Reshaping a minibinder for indole-3-glycerol-phosphate synthase

The starting design is a 63-residue minibinder that lays its second and fourth strands against indole-3-glycerol-phosphate synthase from Bacillota. All structures and binding changes described here are computed rather than measured.

Target sequence: MLLIVAILTDQQLRDYRQLAEKLGMHAIVEAYTAAEVTRALQSGAKIIGINNRNLKDFRVDFTNSLKLRAMVPDNIPVVAESGIKTQEDVEKLAAAGFNAILIGETLMRSNQKKQLIAAFKERA

Starting design: RYYAYKVKVDGEYFLFVIDEKDMGYNEEIGYYVALLLLKHKGKHYLITFYANEYESFSEVKEL

On the binder's fourth strand, Val33, Leu35, Leu37 and Lys39 form backbone hydrogen bonds along the target from Glu105 to Asn99. The second strand meets target His26, and binder Asp22, in a loop, forms a salt bridge with target Arg53. Each trial modifies the parent, the best design so far. Residues belong to the binder unless marked as the target's.

1. Would you keep or drop a variant with p.Val17Leu, p.Ala34Arg and p.Leu36Ile? Prediction: drop it; binding suffers greatly. In the parent, Leu36 rests against target Ala100, Ile101 and Leu102, while Val17 and Ala34 only graze the target. The variant cannot be placed reliably, so its contacts offer no explanation.

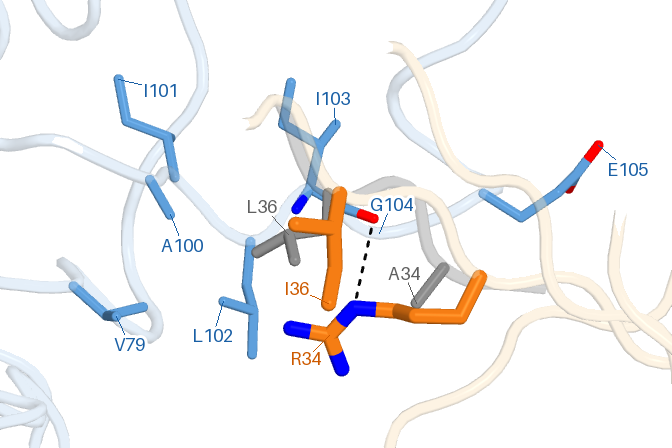
Replacements p.Leu36Ile and p.Ala34Arg near target Ala100 to Glu105, with old side chains gray, new ones orange and target residues blue. Throughout, dashed lines are the polar contacts of just the one model drawn; only those that persist from model to model count as bonds in the text.

2. Could p.Leu36Phe boost affinity for the target? Prediction: no, it likely reduces binding. The ring on the fourth strand reaches target Val79 but gives up target Ile101, and Tyr13 loses its backbone bond to target His26. The extra bulk may nudge the binder out of position.

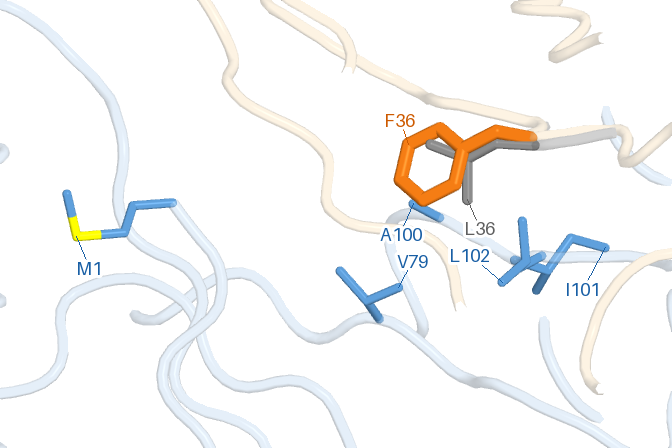
Replacement p.Leu36Phe near target Val79, Ala100, Ile101 and Leu102.

3. Would p.Leu38Met hurt the binder's grip? Prediction: no, it would improve it. Either side chain meets target Ala100, but Phe14 now reaches target Ile47 and Leu15 gains a backbone bond to target His26. Flexible, unbranched methionine on the fourth strand may let the second strand settle closer. This variant becomes the parent.

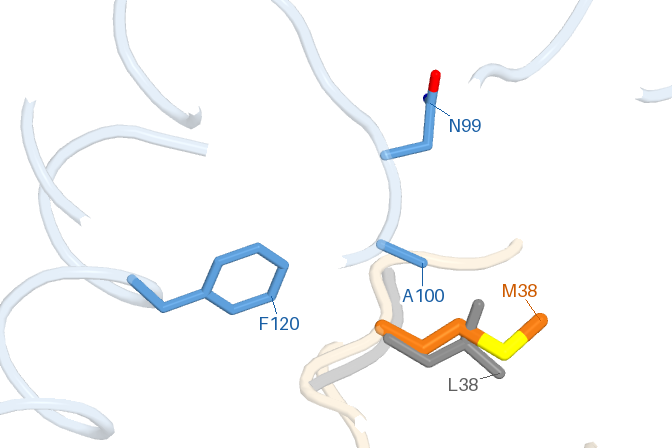
Replacement p.Leu38Met near target Asn99, Ala100 and Phe120.

4. How would you describe the impact of p.Phe16Met with p.Leu36Ala on binding? Prediction: strongly negative, most likely. On the second strand, Phe16 leans on target Ile28, whereas methionine finds no lasting partner. Ala36 retains only target Leu102, and Val33 loses its backbone bond to target Glu105. Both replacements remove nonpolar contact, so either may contribute.

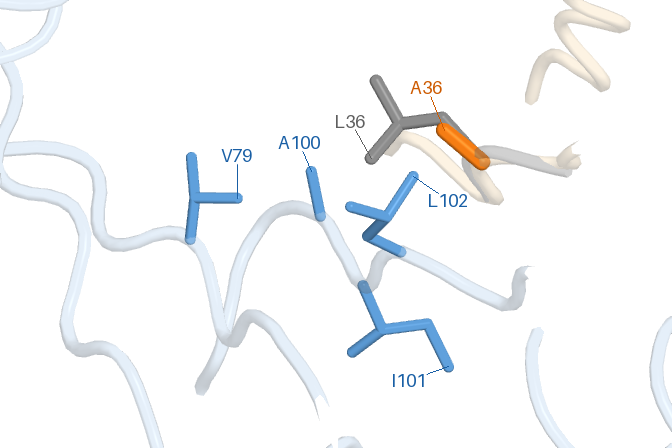
Replacement p.Leu36Ala near target Ala100, Ile101 and Leu102.

5. Are p.Val17Ser and p.His44Phe together harmful or helpful to the complex? Prediction: helpful. Ser17 keeps valine's contact with target Leu2 and adds a hydrogen bond to the backbone of target Met1. On the fifth strand, Phe44 stays against target Phe120 and Lys121 but cannot make histidine's hydrogen bond to target Ala124. Both replacements are carried forward.

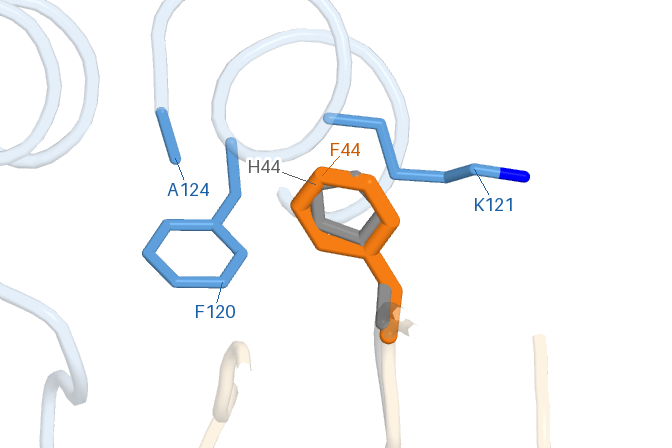
Replacement p.His44Phe near target Phe120, Lys121 and Ala124.

6. Is the variant with p.Ala4Thr and p.Lys21Arg an improvement on the parent? Prediction: yes, an improvement. In its loop, Arg21 preserves the backbone hydrogen bond to target Arg53 and adds contact with target Phe58; arginine's flat, charged end often suits aromatic rings. Thr4, on the first strand, newly brushes target Met1 and Leu2. Both enter the parent, their separate contributions unknown.

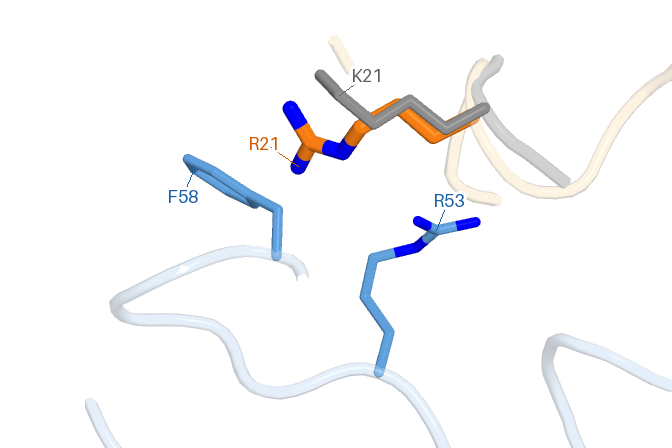
Replacement p.Lys21Arg near target Arg53 and Phe58.

7. Would you keep or drop the reversal p.Phe44His? Prediction: either way; binding hardly shifts. Histidine restores the bond to the backbone of target Ala124, and both rings lie against target Phe120 and Lys121. Their near equivalence suggests that Ser17 supplies the gain in trial 5. The parent retains Phe44.

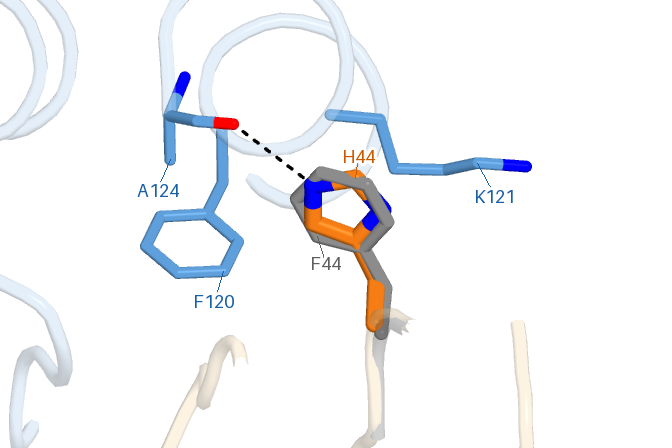
Replacement p.Phe44His near target Phe120, Lys121 and Ala124.

8. Could p.Tyr13His with p.Phe14Leu strengthen binding? Prediction: no, the pair likely weakens it. His13 preserves tyrosine's contacts with target Met25 and His26, but Leu14 no longer reaches target Ile47, and nearby Glu12 loses its hydrogen bond to target His26. These second-strand losses may outweigh a new backbone bond between Leu15 and target Ile28.

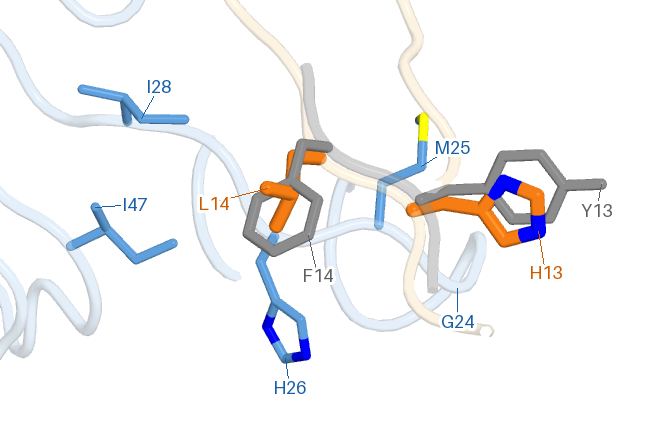
Replacements p.Tyr13His and p.Phe14Leu near target Met25, His26 and Ile47.

9. Would p.Glu12Arg, p.Phe16Trp and p.Met23Gln loosen the binder's hold? Prediction: yes, severely. Arg12 still hydrogen-bonds to target His26, and Trp16 extends from target Ile28 to Val79. Gln23 loses methionine's faint touch on target Gly104 and Thr106, while Leu37 loses side-chain contact with target Ile103 and Leu116. The larger ring may disturb the fit, but no replacement is isolated.

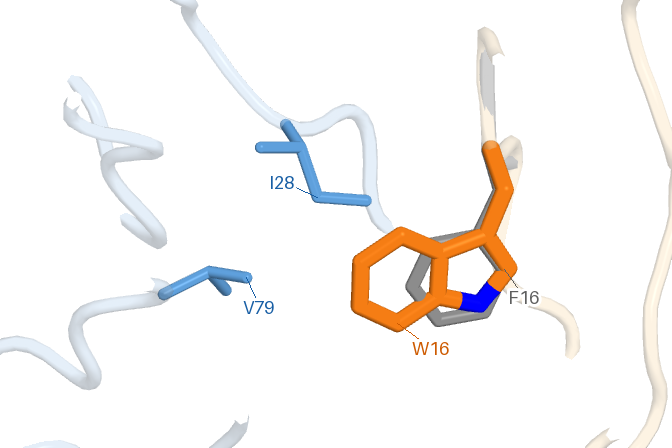
Replacement p.Phe16Trp near target Ile28 and Val79.

10. What impact do p.Phe14Asn and p.Leu36Ile have on binding? Prediction: very negative, most likely. Asn14 loses target Ile47, as Leu14 does, suggesting that the contact needs phenylalanine's reach. Ile36 keeps target Leu102 but leaves target Ala100 and Ile101. Isoleucine matches leucine in size but branches nearer the backbone, so shape may matter here.

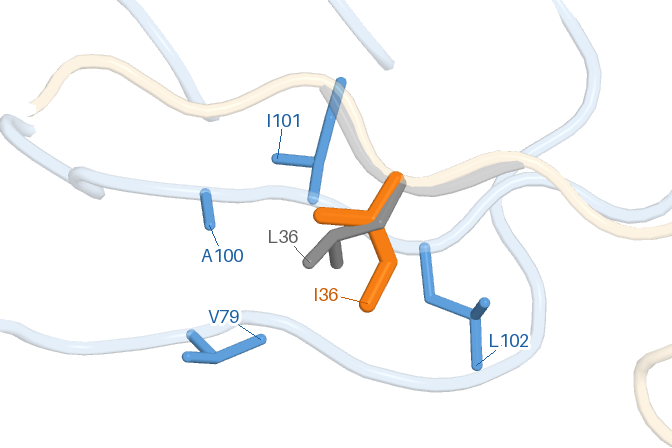
Replacement p.Leu36Ile near target Ala100, Ile101 and Leu102.

11. Is p.Leu35Asn harmful or helpful to the complex? Prediction: neither; roughly neutral. This fourth-strand position keeps its backbone bond to target Ile103 and its contact with target Met108, losing target Lys113. New polar links, from Asn26 to target Glu105 and from Glu28 to target Arg109, may compensate. Leu35 stays in the parent.

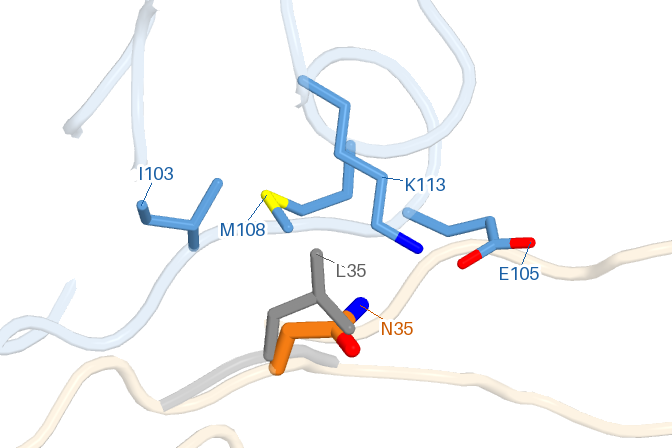
Replacement p.Leu35Asn near target Ile103, Met108 and Lys113.

12. Do p.Gly24Glu, p.Ile29Thr and p.Glu53Asp improve on the parent? Prediction: yes, an improvement. On the third strand, Gly24 only skims the target, whereas glutamate lies against target Gly104 and Thr106, hydrogen-bonding to that threonine's side chain and backbone. Loop positions 29 and 53 make no lasting target contact before or after. Glu24 is thus a plausible but unproven cause, and all three are carried forward.

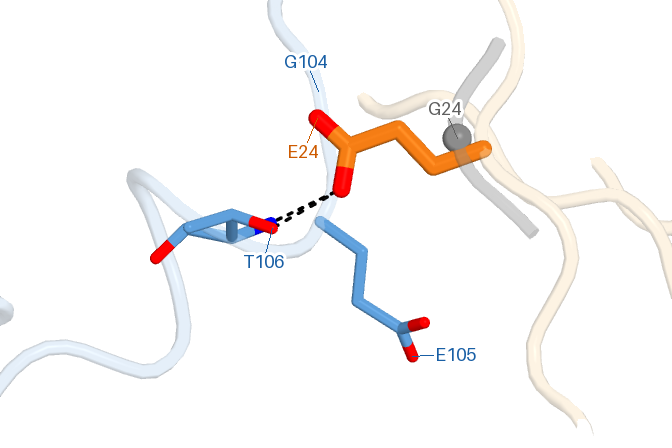
Replacement p.Gly24Glu near target Gly104, Glu105 and Thr106.

13. Would you keep or drop p.Glu24Phe, p.Asn26Asp and p.His40Phe? Prediction: drop them; binding suffers. Phe24 gains a backbone bond to target Gly104 but forfeits the hydrogen bonds to target Thr106. Asp26 loses asparagine's bond to target Glu105, perhaps because the two acids repel. Phe40 just grazes target His26, where histidine has no steady contact.

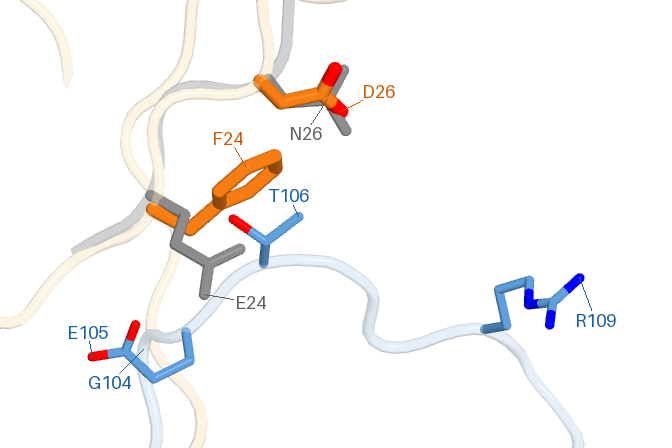
Replacements p.Glu24Phe and p.Asn26Asp near target Gly104, Glu105 and Thr106.

14. Could p.Ala34Asn boost affinity? Prediction: no, it likely reduces binding. Like alanine, asparagine only brushes target Leu102 and Ile103, adding a slight touch on target Gly104. However, Asp22 and Phe49 both lose contact with target Leu102. A larger side chain at this fourth-strand position may disturb the surrounding fit.

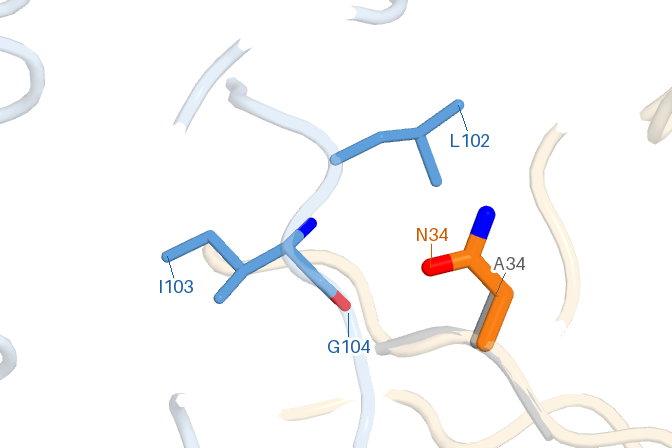
Replacement p.Ala34Asn near target Leu102, Ile103 and Gly104.

15. Would p.Met38Ile with p.Phe49Trp hurt the binder's grip? Prediction: yes, it would weaken binding greatly. Position 38 still meets target Ala100, and position 49, on the fifth strand, still meets target Leu102. The side chains change in branching and bulk, but the contacts do not explain so large a loss.

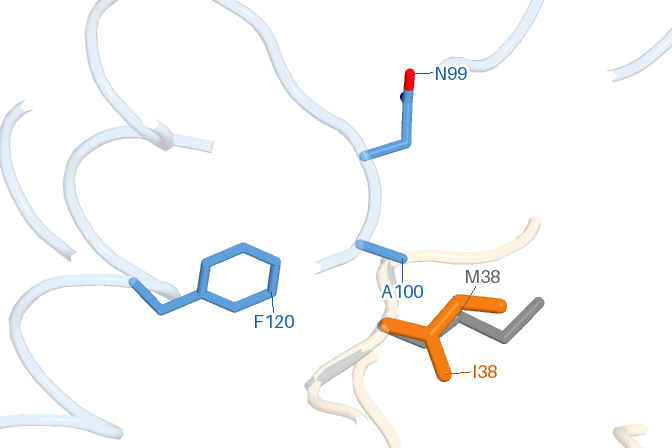
Replacement p.Met38Ile near target Asn99, Ala100 and Phe120.

16. How would you describe the effect of p.Leu15Tyr with p.Leu35Lys on binding? Prediction: negative, most likely. On the second strand, Tyr15 keeps leucine's contacts with target Met25 and His26 and adds a hydrogen bond to target Met1. Lys35 retains the backbone bond to target Ile103 and forms a salt bridge with target Glu105. These apparent gains leave the decline unexplained.

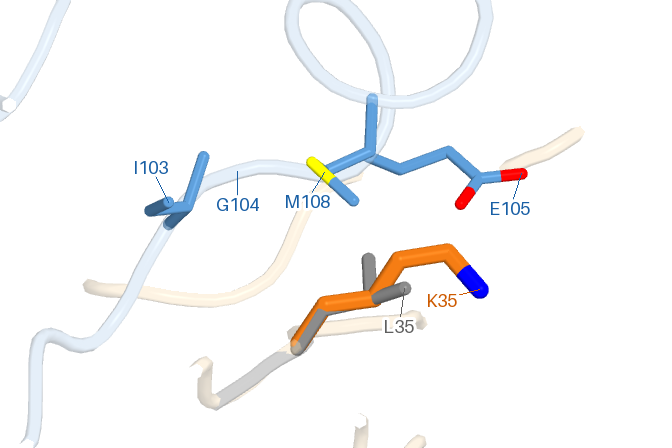
Replacement p.Leu35Lys near target Ile103, Glu105 and Met108.

17. Are p.Leu36Lys and p.Leu63Met together harmful or helpful? Prediction: harmful. The terminal residue touches target Ile117 either way. Lys36 trades target Ala100 and Ile101 for a salt bridge with target Glu81, while Ile18 and Phe49 lose target Leu102. The ion pair probably fails to repay the cost of placing a charge among nonpolar neighbours.

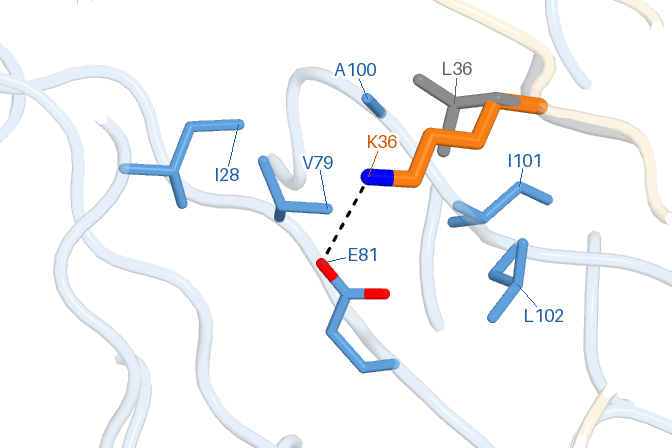
Replacement p.Leu36Lys near target Glu81, Ala100, Ile101 and Leu102.

18. Is the variant with p.Leu36Pro and p.Met38Gln an improvement on the parent? Prediction: no, a large step backward. Both original side chains cover target Ala100, but the variant yields no trustworthy arrangement of the complex. Proline lacks a backbone amide hydrogen and may distort the fourth strand, while glutamine brings polarity to a nonpolar patch.

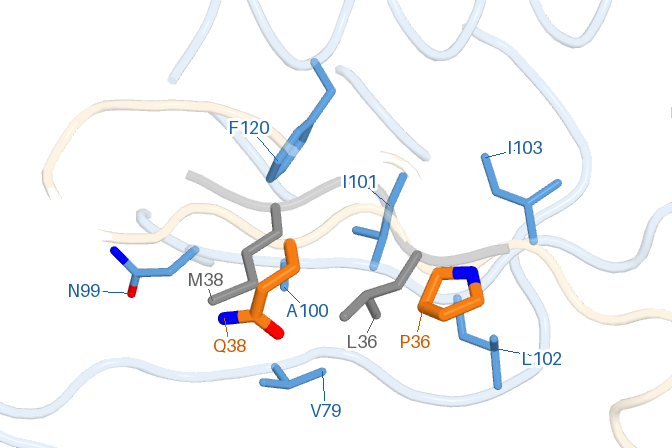
Replacements p.Leu36Pro and p.Met38Gln near target Asn99 to Ile103.

19. Would you keep or drop p.Leu15Tyr, p.Arg21Phe and p.Glu24Tyr? Prediction: drop them; binding suffers. Tyr15 again reaches target Met1. Phe21 preserves the contacts with target Arg53 and Phe58 while removing a close pairing of positive charges. Tyr24 meets target Glu105 but abandons the hydrogen bonds to target Thr106, and Asn26 loses its bond to target Glu105. These polar losses may contribute, as in trial 13.

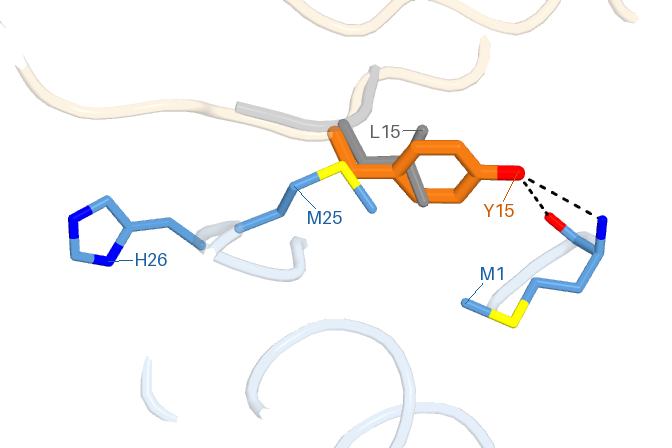
Replacement p.Leu15Tyr near target Met1, Met25 and His26.

The best design overall comes from trial 12 and carries p.Ala4Thr, p.Val17Ser, p.Lys21Arg, p.Gly24Glu, p.Ile29Thr, p.Leu38Met, p.His44Phe and p.Glu53Asp. It is predicted to bind far better than the starting design, with a confidently modelled interface.

Final design: RYYTYKVKVDGEYFLFSIDERDMEYNEETGYYVALLLMKHKGKFYLITFYANDYESFSEVKEL

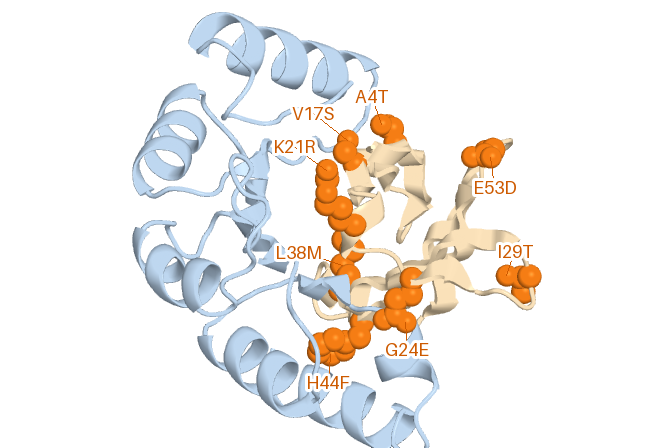
The final complex, with the target pale blue, the binder pale orange and side chains that differ from the start as orange spheres.

The predictions favor a binder that pairs its backbone with the target's: Leu35, Leu37 and Lys39 with target Ile103, Ile101 and Asn99, and Tyr13 and Leu15 with target His26. Around this framework they favor closely fitting nonpolar side chains: leucine at 36 against target Ala100 to Leu102, methionine at 38, a small alanine at 34, and phenylalanines at 14, 16 and 49 against target Ile47, Ile28 and Leu102, respectively.

Among polar contacts, the favored design places Asp22 by target Arg53, Arg21 by target Phe58, Glu24 by target Thr106 and a neutral Asn26 by target Glu105. Serine also seems preferred at 17, although it has no firm contact in the final model. Asp22 is never varied, and the evidence for these other residues and the three phenylalanines comes from combined replacements. Position 44 accepts histidine or phenylalanine, and position 35 leucine or asparagine.

The predictions discourage changing the size, branching or charge of Leu36, enlarging Ala34, and trading the hydrogen bonds of Glu24 for an aromatic ring. They favor preserving the strand pairing and nonpolar fit over adding a salt bridge at their expense.